The surface this nanobody covers has two parts: a helix lined with lysines and arginines, and a neighbouring stretch of strands carrying serines and aromatic rings. It belongs to an SCP domain-containing protein from Adineta steineri.

Here is the target: MIHYDDDNDDDEEDDDDEDEGAQRCAEQMARTGKLEHSPAEMRNLGRQTLGENFSASFQSELTGEKMVRKWMKEGKRYMFGFDGRKDTENFTQSVWQASREIGVGRARSEDGNWWYGVVVFDPPGNIPNQYSNNVFLPADKA

And here is the starting nanobody: DVQLQESGGGLVQAGGSLRLSCAASGSIDDIFETGWWRQAPGKEREFVARIDDEGEKTLADSVKGRFTISIDSAENTLALQMNRLKPEDTAVYYCFAEDNFVYWGQGTQVTVSS

Modelled complex:
């Protein structure tokens, strides 16, 4: 995680585009109540649609630490050396070696009961046939 | 998908105790957070208690000091110990589990008579 948007009114930094994209995605999830990948155009910052991890929590703040812990637990189901599945995609994106920048967004539902969180990744991960070069066992990286 | 099955509901007098259990299909260790919600007749479902995979517990203010939530990893179950029950605790109690999705059990009736 190389960049985190604070919510200060500081519009001087051009590298906030990822955070703005993630925030739009989180806000749509909060409006619709649907926990699914955002439309590609919401995650597009030019030529490439960003990778996306997402999570929801009910009546409990969804911190960045909590999101990462939830996504990393998917790693117990991941079969290293193979392309990932939908139920491990947040894990493989989180550890994707080629992804270098992130944007973070969080939003609450209108009734205040749900938190939705999104992290977008640039370059995107979870690309078919590229998992063995981007997702490693911890010992293999040492 | 996670399948959840509650048990332990029933009729109890005010001031009494009851212990609910929730059995999960698959390993409860793969779940990030689990807990209990309840729904009284004519009301919306309300939060009761949750516990995460690091053991951190959150309870609704209305049950703090009276209810205790726990996980038994060896039995792959979630439990809710309910003490000093009040008529207001009467509800269908639902087990839930959360990874990036939320899963619900079928519910078990708890009735507290005055």
């Amino acid at each position: 995680m190389i960049h985190y948007d604070d919510d200060n009114d500081d519009d001087e930094e051009d590298d906030d585009d990822e955070d703005e994209g993630a925030q739009r995605c989180a806000e749509q999830m909060a409006r619709t109540g649907k926990l699914e990948h955002s439309p590609a155009e919401m995650r597009n910052l030019g030529r490439q649609t960003l990778g996306e991890n997402f999570s929801a929590s009910f009546q409990s703040e969804l911190t960045g630490e909590k999101m990462v812990r939830k996504w990393m637990k998917e790693g117990k189901r991941y079969m290293f050396g193979f392309d990932g599945r939908k139920d491990t995609e947040n894990f493989t994106q989180s550890v994707w070696q080629a992804s270098r920048e992130i944007g973070v967004g969080r939003a609450r539902s209108e009734d205040g009961n749900w938190w939705y969180g999104v992290v977008v990744f640039d370059p995107p991960g979870n690309i078919p046939n590229q998992y063995s070069n981007n997702v490693f066992l911890p010992a293999d990286k040492a | 998908d996670v399948q959840l099955q509650e048990s332990g509901g029933g009729l109890v007098q005010a001031g009494g105790s009851l212990r609910l259990s929730c059995a999960a299909s698959g390993s409860i260790d793969d779940i990030f957070e689990t807990g209990w919600w309840r729904q009284a007749p004519g009301k919306e479902r309300e939060f009761v208690a949750r516990i995460d995979d690091e053991g951190e517990k959150t309870l609704a203010d209305s049950v703090k000091g009276r209810f205790t939530i726990s996980i038994d990893s060896a039995e792959n179950t979630l439990a809710l110990q309910m003490n000093r029950l009040k008529p207001e605790d009467t509800a269908v109690y639902y087990c839930f589990a959360e990874d990036n999705f939320v899963y619900w059990g079928q519910g078990t009736q708890v009735t507290v008579s005055s």

All the structures and binding effects we will discuss are computed, and none has been measured. Numbering runs sequentially along each chain, without an antibody scheme.

At the start, the binder's F32 lies against the helix, while its E33, D53, E54 and E98 form salt bridges there. Its N100 hydrogen-bonds to target S55 and E74, linking strand and helix. Each round changes the best design so far and is compared with it.

We begin with E54D and N100Y, and predicted affinity falls. The shorter aspartate may struggle to keep the salt bridge to target R69, and tyrosine may not fit where asparagine bonds to target S55 and E74. The variant cannot be placed reliably on the target, so both ideas remain guesses.

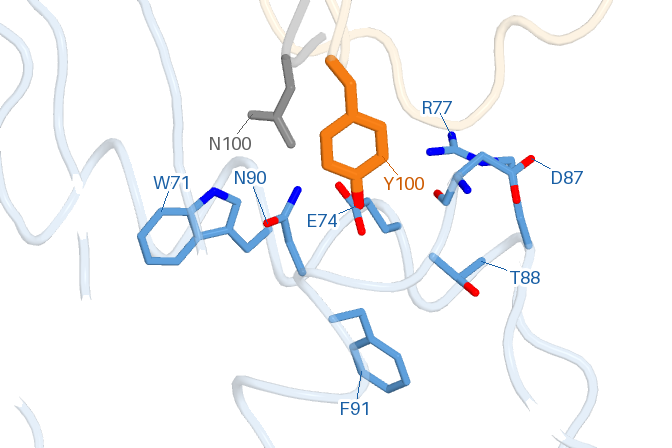
N100Y is laid onto the earlier pose, with the old side chain gray, the new one orange, and target residues including W71, E74 and R77 blue. The close-ups each come from a single predicted structure, whose polar contacts are dashed; some don't hold up in repeat predictions, and the text doesn't count them.

Next comes E98Y in CDR3, which gives weaker predicted binding. The glutamate rests against target S57 and forms a salt bridge with target K70. The new binding arrangement is uncertain, but exchanging that charge for a bulky neutral ring is a plausible cause.

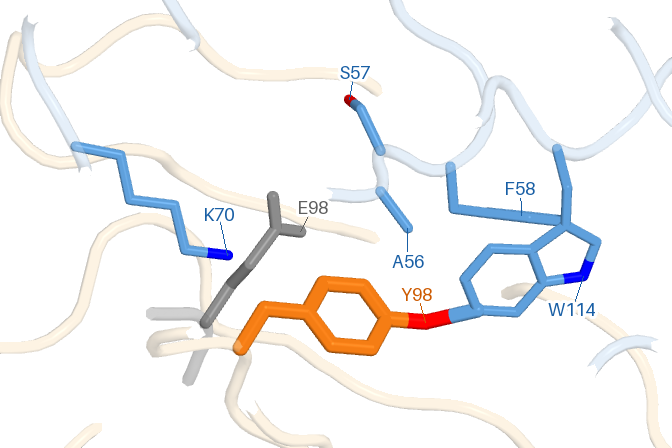
E98Y is shown with target S57, F58 and K70.

With D30F, F32W and D53Q together, we get a poorer predicted binder. Originally, D30 skims the target helix, F32 lies along it, and D53 pairs with target R69 and K73. Removing acids and adding bulk may suit this basic surface badly, though there is no dependable structure to check.

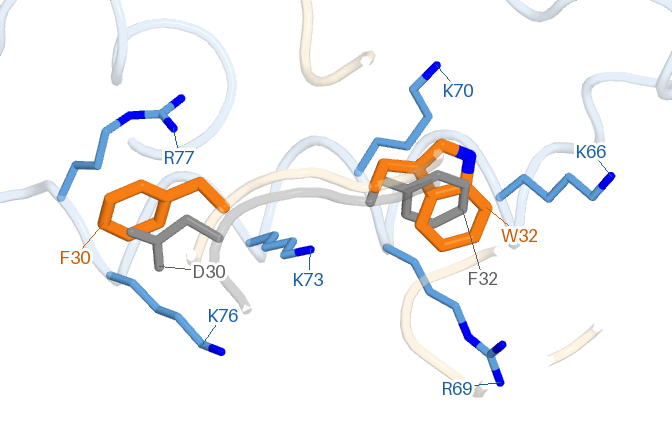
F32W and D30F appear beside target K66, R69, K70, K73 and R77.

Combining D30G, D53N and N100Y makes predicted affinity fall sharply. Asparagine cannot keep the salt bridges from binder D53 to target R69 and K73, and the hydrogen-bonding amide at binder position 100 also goes. With the pose unresolved, we cannot divide the blame.

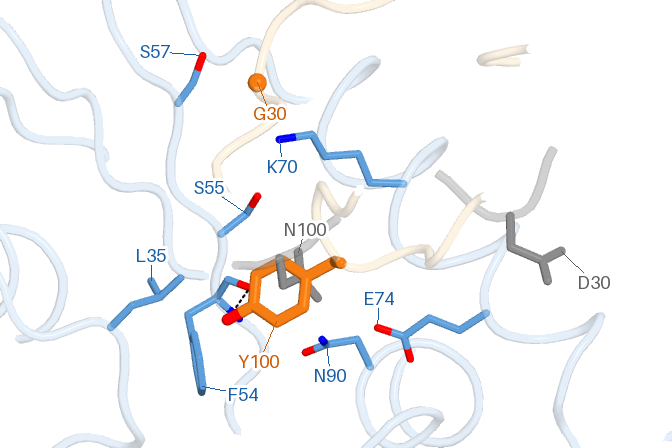
N100Y and D30G are drawn with target F54, S55, K70 and E74.

Now take V102G in CDR3: predicted binding is stronger. Valine sits against target W114, which glycine hardly reaches. Elsewhere, binder D30 gains a salt bridge to target R77, and binder N100 trades its bond to target E74 for backbone-mediated bonds with target F54 and S55. Perhaps glycine lets the loop settle differently. We carry V102G forward.

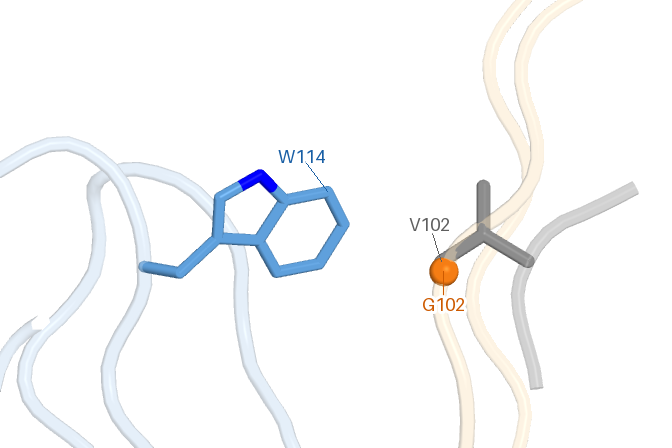
V102G is seen next to target W114.

The pair F32Y and D53S is inferior by the score. Tyrosine keeps the ring's helix contacts and adds target K73, while serine still touches K73 but gives up the salt bridges to it and target R69. Binder N100 also loses backbone hydrogen bonds. A salt bridge gained between binder E33 and target K66 apparently does not compensate.

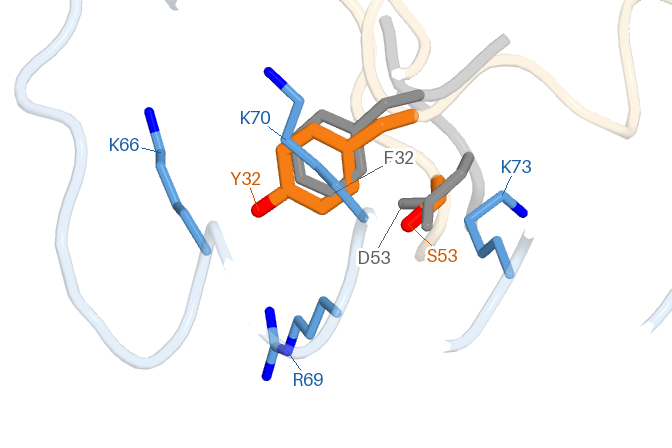
F32Y and D53S are shown against target K66, R69, K70 and K73.

A round of F32D, D53Q and N100V yields a far poorer predicted binder. By now, N100 hydrogen-bonds to target F54, S55, A56 and W71, and valine has no polar side chain to offer that network. The binder also gives up the F32 ring and the D53 charge. No trustworthy pose emerges to separate these effects.

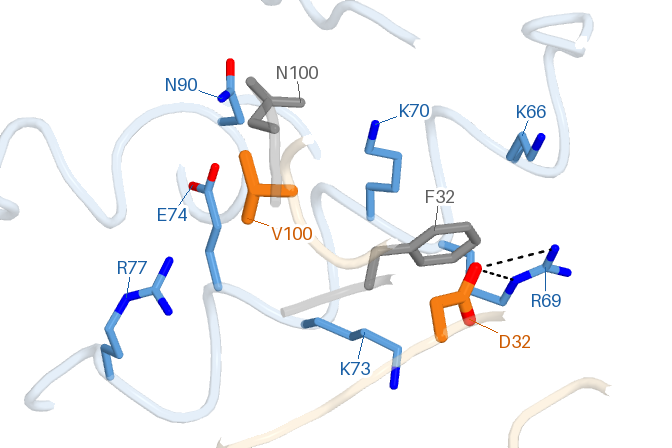
N100V and F32D appear with target residues including K70, K73 and E74.

What about F101K? Predicted affinity stays about level. Lysine leans on target L35 as phenylalanine does, presumably through its hydrocarbon stem, and binder W37 gains a hydrogen bond to target Q59. We do not keep the change.

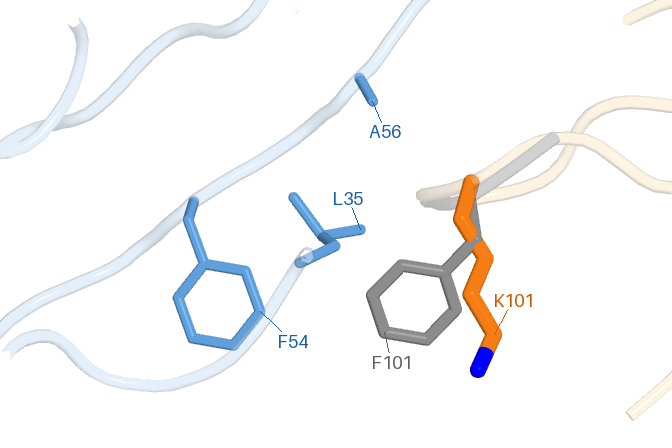
F101K is drawn beside target L35, F54 and A56.

D53A, on its own, is expected to hurt binding. Alanine still contacts target K73, but the salt bridges to target R69 and K73 disappear while other contacts hold. This isolates the binder's aspartate and suggests that its charge is what helps.

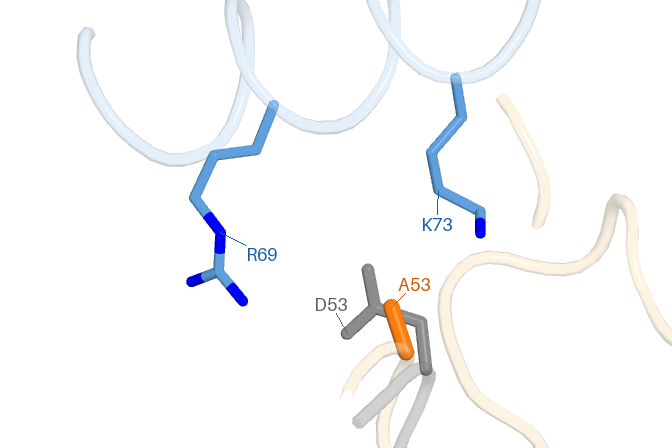
D53A is shown with target R69 and K73.

F32D alone leaves predicted binding essentially unchanged. The ring's contacts along the helix give way to a salt bridge with target K70, and the binder shifts. Its E98 lets go of that lysine, while its E33 picks up target S60 and K66. Gains and losses seem to cancel, and F32 stays.

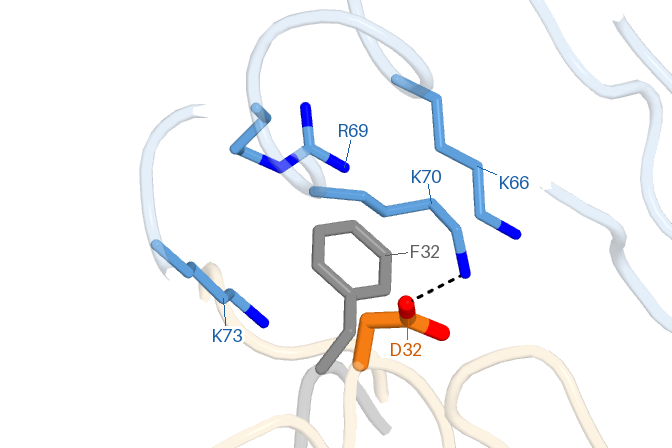
F32D appears among target K66, R69, K70 and K73.

Then come D30N, I31L and F101Y, and predicted affinity rises. N30 rests against target R77 without the former salt bridge, and L31, like isoleucine, only grazes target K73. Y101 keeps target L35 and adds F54. Elsewhere, binder F96 meets target W114, and binder N100 regains target E74 at the expense of backbone-mediated bonds. Broader aromatic contact may contribute, but no change is isolated, and all three go forward.

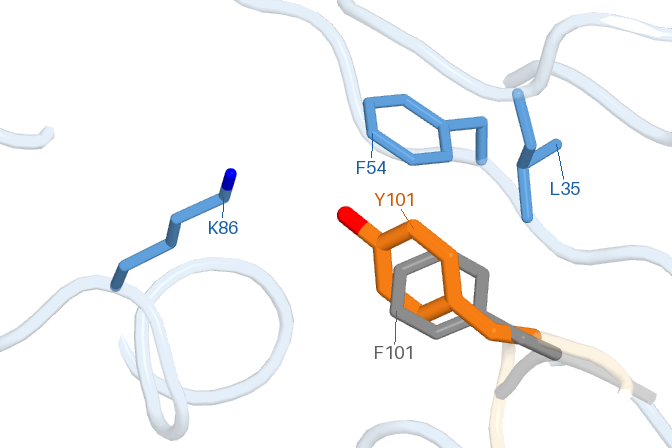
F101Y is shown with target L35, F54 and K86.

With L31F and F32G, predicted binding is much weaker. L31 has little contact to lose, whereas F32 covers target K66, R69 and K70. Glycine offers neither that packing nor the charge that aspartate supplies in its place. This may explain the drop, although the pose is uncertain and the bulkier F31 could contribute.

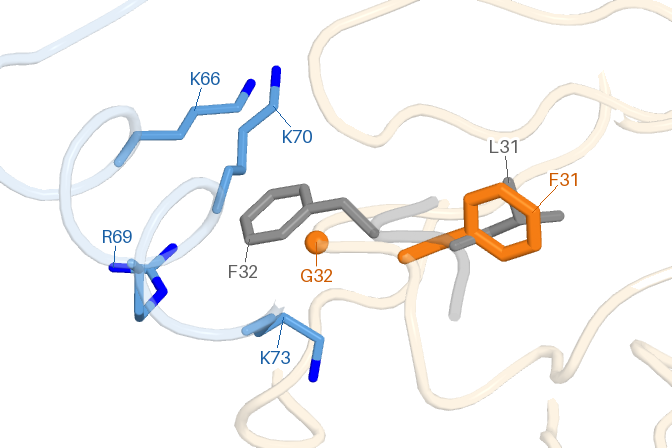
F32G and L31F are drawn with target K66, R69, K70 and K73.

In CDR2, D52N and G55D make a better predicted binder. Neither original residue holds a steady contact with the target. Afterwards, N52 just brushes target R69 and D55 still has no lasting partner, so the contacts do not explain the gain. Both changes join the best design so far.

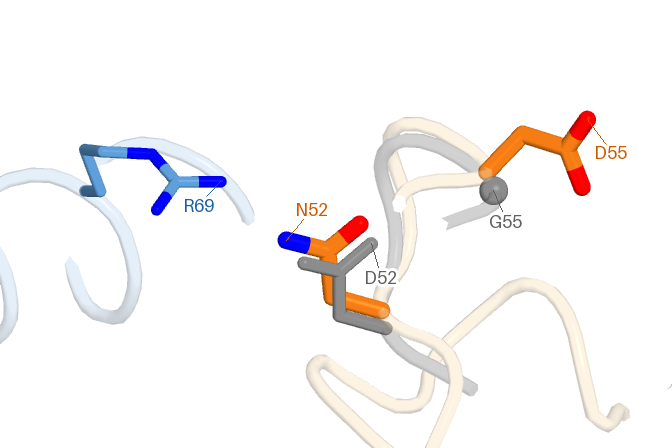
D52N and G55D are shown with target R69.

Y101I is expected to hurt binding greatly. Isoleucine keeps target L35 but loses F54, and binder N100 again swaps target E74 for backbone-mediated bonds. Since phenylalanine and lysine perform alike here with only target L35 to rest on, the missing contact may be just part of the story. Isoleucine's branching near the backbone might also disturb the loop.

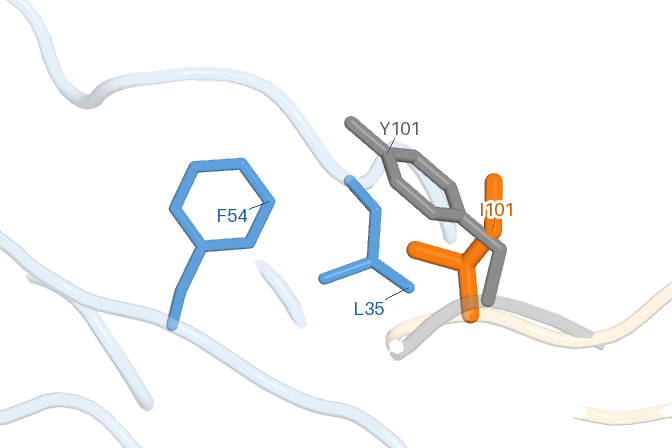
Y101I appears beside target L35 and F54.

With E98K, predicted affinity falls steeply. The glutamate hydrogen-bonds to target S57 and the F58 backbone, and forms salt bridges with target K66 and K70. The variant has no reliable placement, but a positive charge among those lysines would probably be repelled.

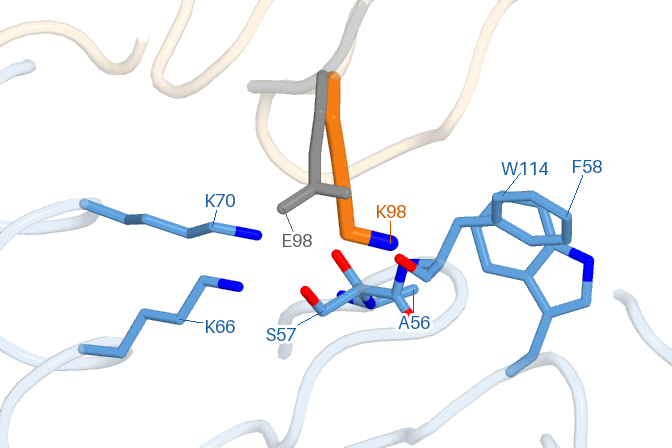
E98K is laid onto the earlier pose, near target S57, F58, K66 and K70.

The best design overall therefore carries D30N, I31L, D52N, G55D, F101Y and V102G. It is far superior to the start by the score, and its interface is predicted with moderate confidence.

Its sequence is: DVQLQESGGGLVQAGGSLRLSCAASGSIDNLFETGWWRQAPGKEREFVARINDEDEKTLADSVKGRFTISIDSAENTLALQMNRLKPEDTAVYYCFAEDNYGYWGQGTQVTVSS

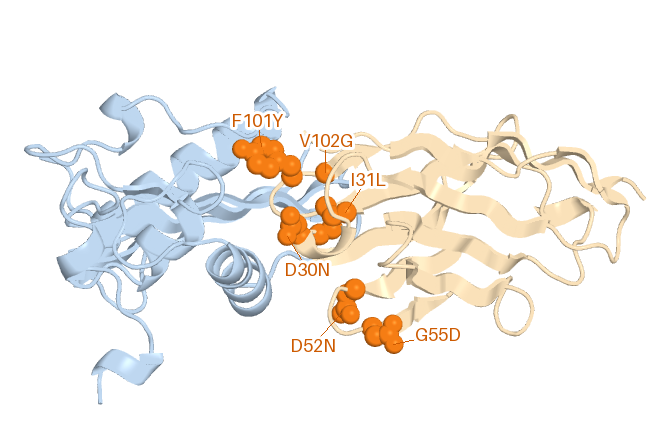
The whole final complex shows the target in pale blue and the binder in pale orange, with side chains that differ from the start as orange spheres.

So what does this target want from a binder? The predictions favor acids facing its basic helix: binder D53 for target R69 and K73, and binder E98 for target K66 and K70. They also favor keeping binder E54 and the hydrogen-bonding N100, although neither is changed in isolation. At binder position 32, phenylalanine and aspartate serve about equally.

Toward the strands, the favored design sets its W37, F96 and W104 around target F58, and its Y101 against target L35 and F54, with glycine next door at 102. The predictions argue against removing the charge at binder position 53, neutralizing or reversing it at 98, and putting isoleucine at 101. More tentatively, they discourage glycine at 32 and tyrosine or valine at 100.